The target was 6-carboxy-5,6,7,8-tetrahydropterin synthase from Bacteroidota: MKIYSDFMISITKEFSFETAHRISNHPASCKHIHGHSYRLFVTVSADEIQENDMIIDFKELKQIINEKVIKTFDHALVLKRNDENTKLAQNIDSNIFWMEFEPTVERLLDYIRKQIQNSLAEPVFLKKLKLYETATSFGEWEK

The starting binder was an antibody Fv: VH: QVQLQESGPGLVKPSETLSLTCTVSGFSTIGAARHWVRQAPGKGLEWLGVIYNFGKKYYNTPFTSRLTISVDTSKNQFSLKLSSVTAADTAVYYCARVDDQWKRHWGQGTLVTVSS VL: EIVLTQSPDFQSVTPKEKVTITCRASQSNKSRSHWYQQKPDQSPKLLIKHISERSSGIPSRFSGSGSGTDFTLTINSLEAEDAATYYCQQLRWYRWTFGQGTKLEIK

The predicted pose of the binder on its target:
Amino acid sequence: MKIYSDFMISITKEFSFETAHRISNHPASCKHIHGHSYRLFVTVSADEIQENDMIIDFKELKQIINEKVIKTFDHALVLKRNDENTKLAQNIDSNIFWMEFEPTVERLLDYIRKQIQNSLAEPVFLKKLKLYETATSFGEWEK
Amino acid sequence: QVQLQESGPGLVKPSETLSLTCTVSGFSTIGAARHWVRQAPGKGLEWLGVIYNFGKKYYNTPFTSRLTISVDTSKNQFSLKLSSVTAADTAVYYCARVDDQWKRHWGQGTLVTVSS
Amino acid sequence: EIVLTQSPDFQSVTPKEKVTITCRASQSNKSRSHWYQQKPDQSPKLLIKHISERSSGIPSRFSGSGSGTDFTLTINSLEAEDAATYYCQQLRWYRWTFGQGTKLEIK
């Protein structure tokens, strides 16, 4: 559903987190546990600049993303919940976050989007997310 | 489903503090915006205020000196306190939650009567 | 800051008729103009958001439109269950403002 708005200004804050994962049944190296230094760009907007001359305070945005995203993923191992990974996890001393899907950049991005959207409310809305898995490879969601 | 329920005393004496709690339940987390609205008998809707994540608050101007809205995230609750009440504060009080897709979830409302 | 004035305050209507309720805002804020329905002893229900978008589950006989500071809720072919009080709403700077309400009754 497209929201019609005359307002064009948005703000973006960058975050990073260190996350390990594997993609079950991948035919190549991604089936092994490996890590990425993810970079997440969070873009928000509102219908207008607010009374305090901001769309939202960067400190407030930082608190939301740290609580809803960084706490979950930073220094975590992310695995799809299945029999193979459950058995693998028995021998791993790590902070594990379980997902219903393979933790591809697409699935991580979709999960992150939902967490952020559930933590924002009018007048502020999520406009764009960009999640870099490597320096040159990223997933992107736009409202 | 997200559900909201107001609770608190239905009768408050003049000059005392009206105190209500809204309990949120369901699959959704507490949203970023948590509102209080009231409606005097036979009258229209009157917005009282809002509290956001991390305690940021905005109050309707006439209530700035008497109104406090707070949140207890561990219990999925948010609260209203209105001090120095008079008969004019008799109303049905509603809590409401709004997400970033602008969906509203309202409580069923609770009548608070201010009388001696 | 924002004042919302609805018209009419009250209207007695026959089923199947078209009903138009207007809301005039003291300032333009098109993307945050909404309409609510409230039946007796019930909490308000969001009908229309962002001027013209029907909320989930709202029948197609309800529609909204608006330009500048003038906003309209239309009920095409009124049904008996539509007897209620209708409120327009705007949000600006984190604050909600409601119109005074329009009460519809069935003749």

The site centred on a target loop running from Gln117 to Val124, flanked by an acidic loop at Asp47 to Glu51 and a helix bearing Glu60, Gln63 and Ile64. Antibody residues are labelled HC (heavy chain) or LC (light chain) and numbered sequentially along each chain; unlabelled residues belong to the target. All structures and binding outcomes here were computed, and none came from an assay.

The first mutant evaluated was HC p.Ala32Gly, predicted to bind about as tightly as the start. In CDR-H1, alanine had only grazed Asn118 through Ala121, whereas glycine made a backbone hydrogen bond with Asn118. Losses elsewhere, including salt bridges to Glu60 and Glu51, may have cancelled that gain. The starting antibody remained the working design.

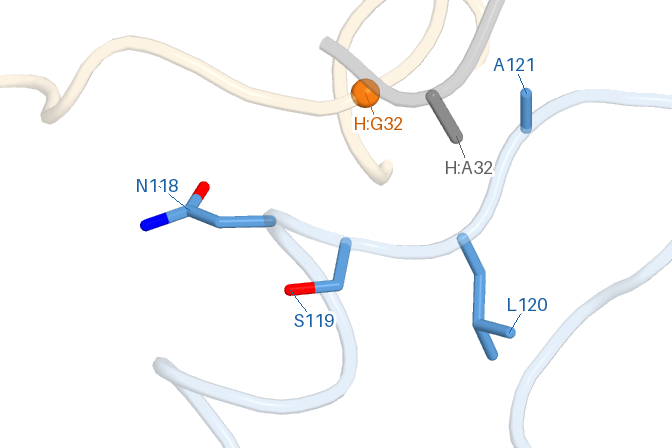
HC p.Ala32Gly beside Asn118 to Ala121, with the old side chain in gray, the new in orange and target residues in blue. Throughout, dashed lines are the polar contacts of just the one model drawn; the text goes by what most predictions agree on, which may be fewer bonds.

If the binder took on LC p.Leu91Glu, its engagement was expected to suffer. This CDR-L3 leucine had rested against Glu122 and Pro123. The mutant could not be placed reliably, but a negative charge next to Glu122 would plausibly be repelled.

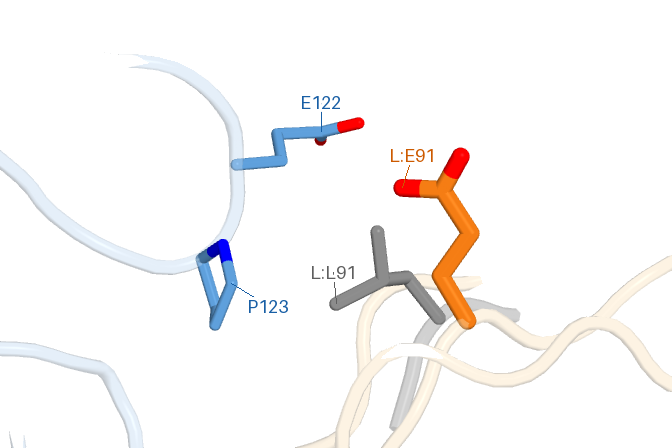
LC p.Leu91Glu with Glu122 and Pro123.

The model said HC p.Tyr52Asn weakened the interface. The CDR-H2 tyrosine had covered Ala121 and hydrogen bonded to the Glu122 backbone. No dependable structure emerged, though asparagine was probably too short to do both jobs.

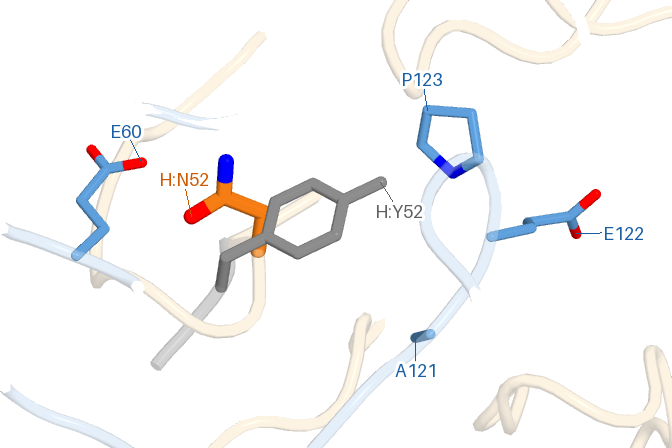
HC p.Tyr52Asn near Ala121, Glu122 and Pro123.

For HC p.Ala33Met, HC p.Phe54Leu and LC p.Arg32Gly together, the call was that predicted binding fell. The alanine had brushed Ala121, and the phenylalanine had leaned on Gln63 and Ile64. The CDR-L1 arginine had formed a salt bridge with Asp47 and a hydrogen bond to the Pro123 backbone. With the new arrangement uncertain, no single replacement could be blamed.

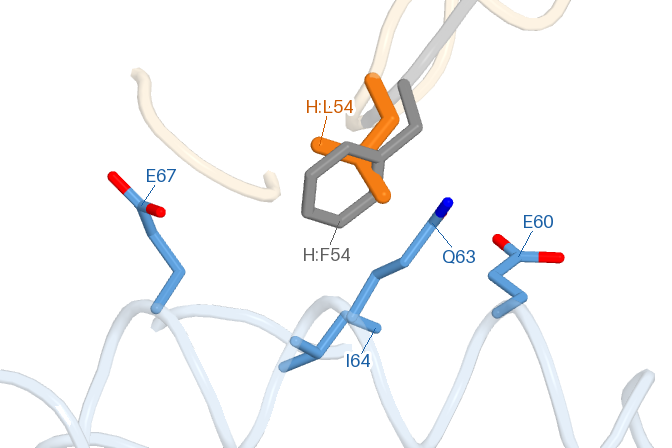
HC p.Phe54Leu beside Glu60, Gln63, Ile64 and Glu67.

The HC p.Ala33Val mutant showed poorer computed binding. Its contacts could not be established, but where the CDR-H1 alanine had just reached Ala121, a side chain branching close to the backbone may have fitted badly.

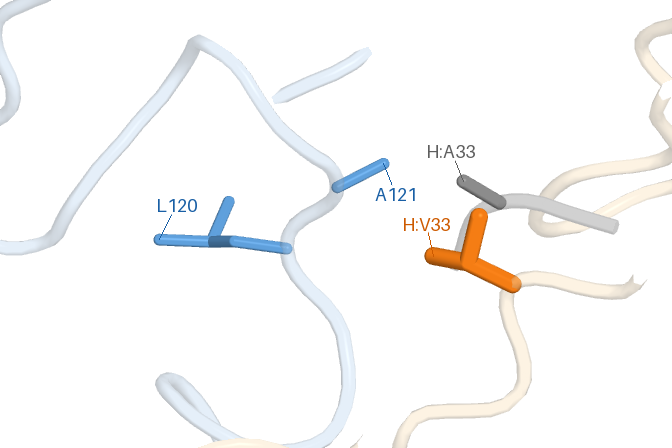
HC p.Ala33Val with Leu120 and Ala121.

What happened with LC p.Tyr94Phe was that predicted binding went down. The CDR-L3 tyrosine had lain against Gln50 and Pro123. Phenylalanine lacks only the hydroxyl, and with no trustworthy mutant structure, those contacts did not explain the drop.

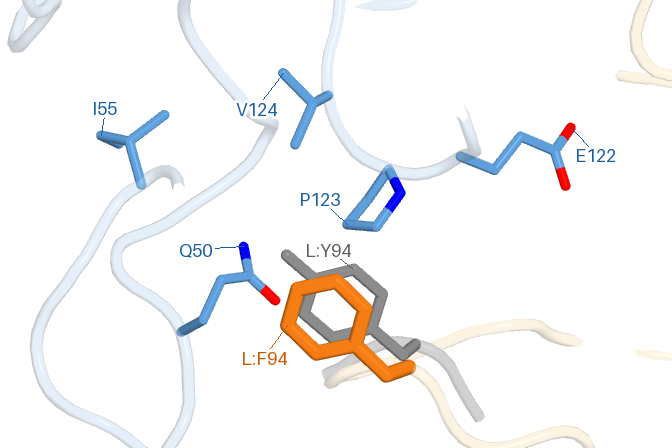
LC p.Tyr94Phe among Gln50, Glu122 and Pro123.

Next under evaluation was HC p.Phe54Ser, modelled as a looser binder than the working design. Its placement was unresolved, but a small polar serine presumably could not replace the CDR-H2 ring's packing against Gln63 and Ile64.

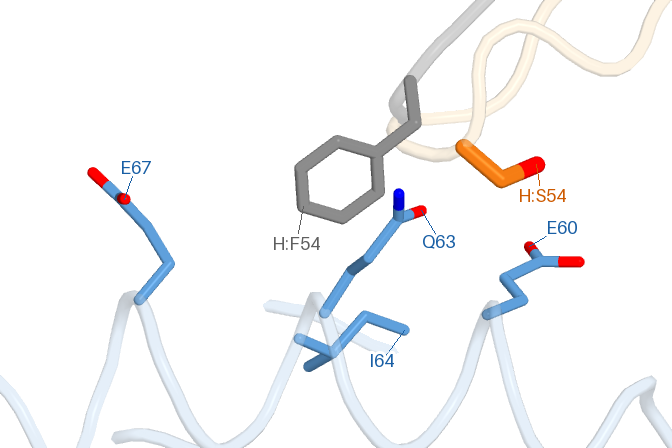
HC p.Phe54Ser laid onto the earlier design's pose, near Gln63 and Ile64.

If LC p.Trp96Tyr was introduced, engagement was predicted to be impaired. The CDR-L3 tryptophan had made only glancing contact with Glu122, and the mutant gave no clear binding geometry, so the contacts left this result unexplained.

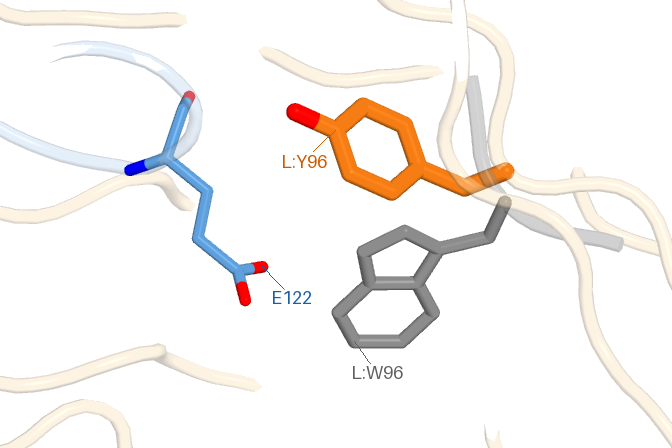
LC p.Trp96Tyr beside Glu122.

According to the model, LC p.Leu91Tyr weakened the interface. The tyrosine's position was uncertain, but it may have been too bulky for the space leucine filled against Glu122 and Pro123. Together with the glutamate result, this suggested a preference for a medium-sized nonpolar residue.

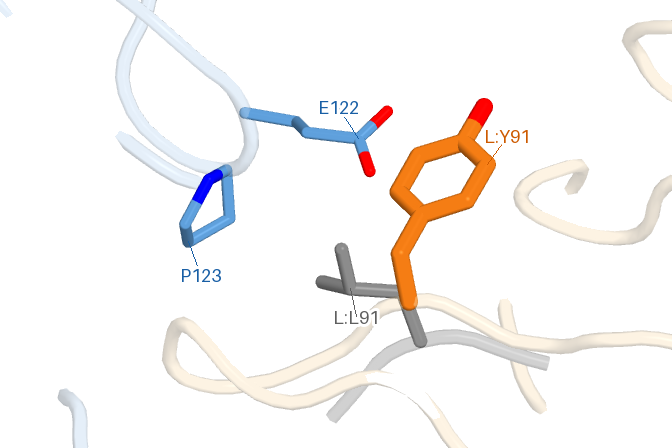
LC p.Leu91Tyr with Glu122 and Pro123.

The call for HC p.Thr29Asn, HC p.Ala32Gln and HC p.Phe54Ser combined was lower predicted binding. The threonine and alanine had both skimmed the loop around Asn118, while the phenylalanine had met the helix. No reliable complex emerged. The serine had already been unfavourable alone, so the effect of its companions remained unknown.

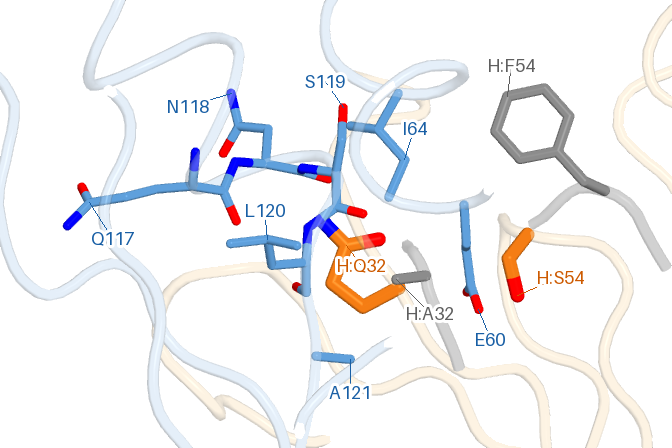
HC p.Phe54Ser and HC p.Ala32Gln laid onto the earlier design's pose, with Glu60, Ile64 and Gln117 to Ala121.

The HC p.Phe54Met mutant showed essentially unchanged computed binding. Methionine settled against Glu67 instead of Gln63 and Ile64. HC Lys56 gained packing against Glu60, while losses included the HC Asn53 hydrogen bond to the Ser119 backbone. A sizeable nonpolar side chain seemed sufficient here even without a ring, but the working design kept its phenylalanine.

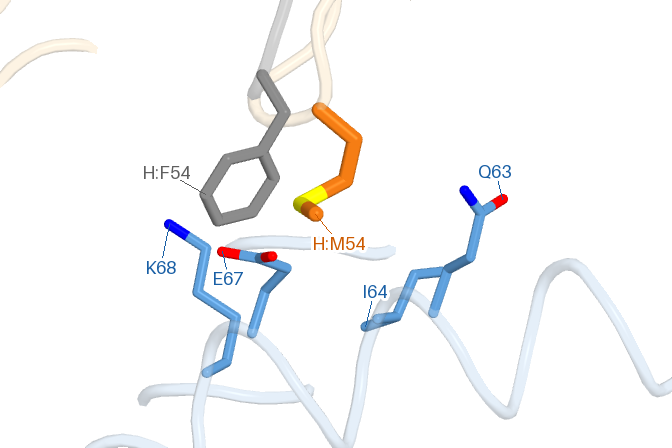
HC p.Phe54Met near Gln63, Ile64 and Glu67, with the old binder laid onto the new pose.

What happened with HC p.Ala33Asn was that predicted binding went up. Where alanine had hardly met Ala121, asparagine packed against it and hydrogen bonded to the Glu122 backbone. HC Trp102 also reached Pro123, although LC Arg32 lost its bond to that proline's backbone and LC His50 left Ile3. An amide can satisfy exposed backbone as valine cannot, which may explain their different outcomes. This mutant became the working design.

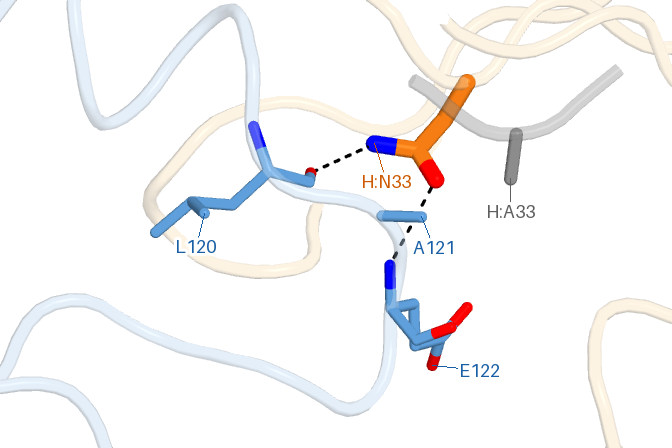
HC p.Ala33Asn with Leu120, Ala121 and Glu122.

It was then HC p.Val98Ser that was evaluated, and the predicted result was a tighter binder. The CDR-H3 valine had simply rested against Glu122; serine kept that contact and added a hydrogen bond. Nearby, HC Asp99 paired backbones with Glu122, and HC Asp100 picked up Leu120 contacts also seen at the start. A small hydroxyl probably suited the charged glutamate better than a hydrocarbon did. The serine was carried forward.

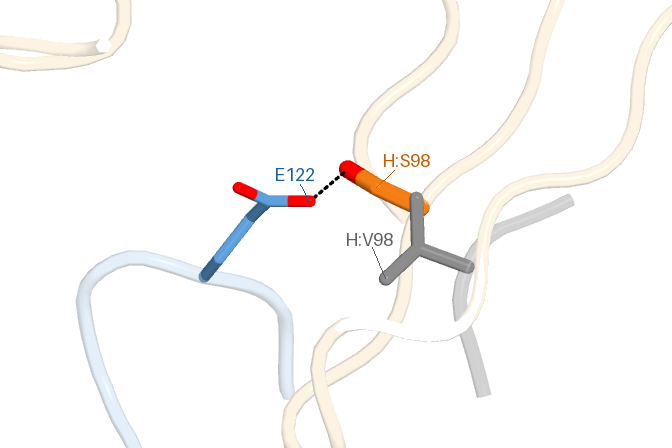
HC p.Val98Ser beside Glu122.

If this design took on LC p.Lys30Arg, engagement was expected to be preserved. In CDR-L1, arginine sat more fully against Glu48 than lysine had, but it carried the same charge and formed no new salt bridge. The working design retained lysine.

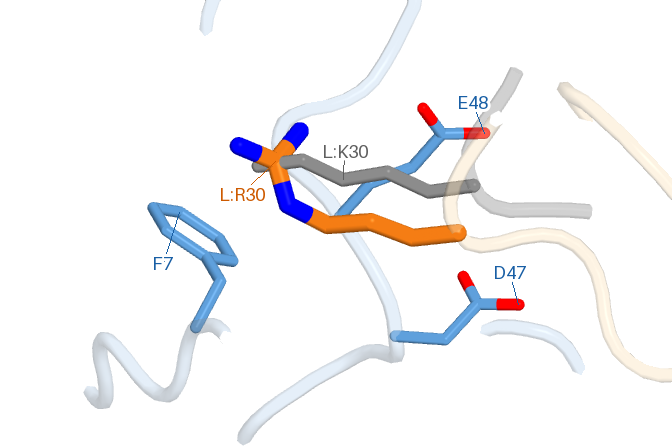
LC p.Lys30Arg near Phe7, Asp47 and Glu48.

The model said HC p.Ala32Gly, now made in the updated working design, strengthened the interface. Alanine had lightly touched Ala121, whereas glycine made a backbone hydrogen bond with Ser119. HC Arg97 also bonded to the Asn118 backbone, and LC Trp96 to Glu122. Removing the methyl may have let the backbones meet, this time without sacrificing salt bridges. Its value apparently depended on the replacements already present, and it was kept.

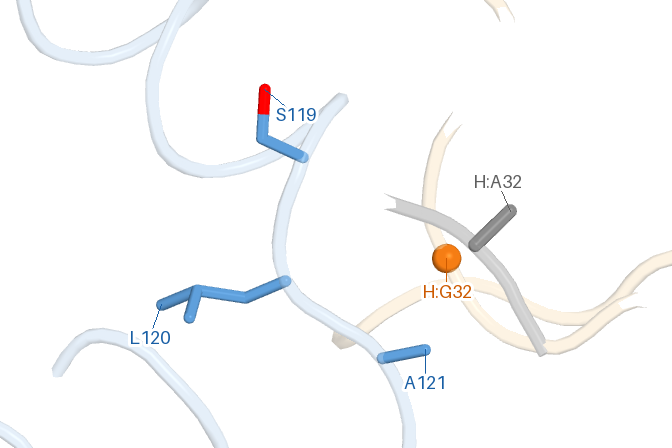
HC p.Ala32Gly with Ser119, Leu120 and Ala121.

For HC p.Ile30Ser, HC p.Phe54Leu and HC p.Gln101Met together, the call was that predicted binding rose. The CDR-H1 isoleucine had lacked a lasting contact, but serine hydrogen bonded to Lys68. Leucine kept phenylalanine's contacts with Glu60 and Gln63, while HC Asn53 took over Ile64. In CDR-H3, methionine extended glutamine's packing against Gln117 to include Asn118. HC Asp99 and HC Asp100 also engaged Asn118, giving up bonds to the Glu122 and Leu126 backbones, respectively. All three replacements were kept, though none could be credited individually.

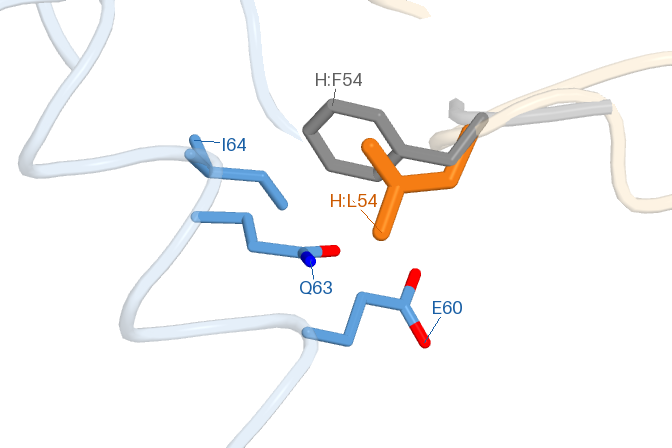
HC p.Phe54Leu with Glu60, Gln63 and Ile64.

That mutant was the best overall, carrying HC p.Ile30Ser, p.Ala32Gly, p.Ala33Asn, p.Phe54Leu, p.Val98Ser and p.Gln101Met with an unchanged LC. It was predicted to bind far better than the start, with moderate confidence in the modelled interface.

Its sequence was: VH: QVQLQESGPGLVKPSETLSLTCTVSGFSTSGGNRHWVRQAPGKGLEWLGVIYNLGKKYYNTPFTSRLTISVDTSKNQFSLKLSSVTAADTAVYYCARSDDMWKRHWGQGTLVTVSS VL: EIVLTQSPDFQSVTPKEKVTITCRASQSNKSRSHWYQQKPDQSPKLLIKHISERSSGIPSRFSGSGSGTDFTLTINSLEAEDAATYYCQQLRWYRWTFGQGTKLEIK

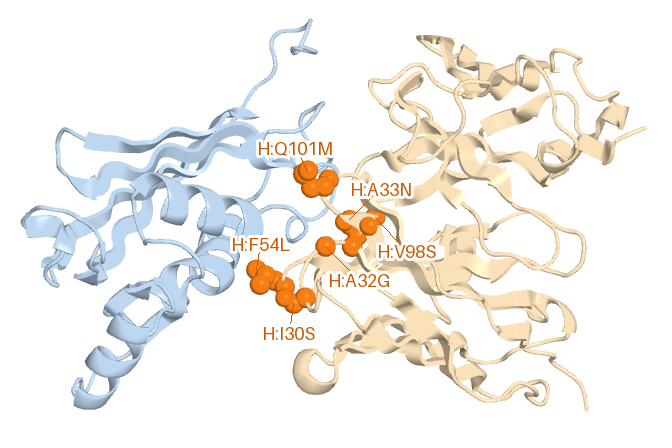
The whole final complex, with the target in pale blue, the binder in pale orange and side chains that differ from the start as orange spheres.

Against this target, the predictions favoured small or polar residues that could hydrogen bond along the Asn118 to Glu122 stretch: HC Asn33, HC Ser98 and, with those in place, HC Gly32. Glu122 was the hub, also held by a salt bridge from HC Arg104 and a hydrogen bond from LC Trp96. Around it, the preferred packing came from tyrosines at HC 52 and LC 94 and leucine at LC 91. On the flanks, the helix suited a sizeable nonpolar residue at HC 54, while HC Lys56, LC Arg92 and LC Arg95 supplied positive charges for Glu60, Glu48 and Glu51.

The predictions argued against an acid or a bulky ring at LC 91, valine at HC 33, serine at HC 54, and trimming the aromatic side chains at HC 52, LC 94 or LC 96.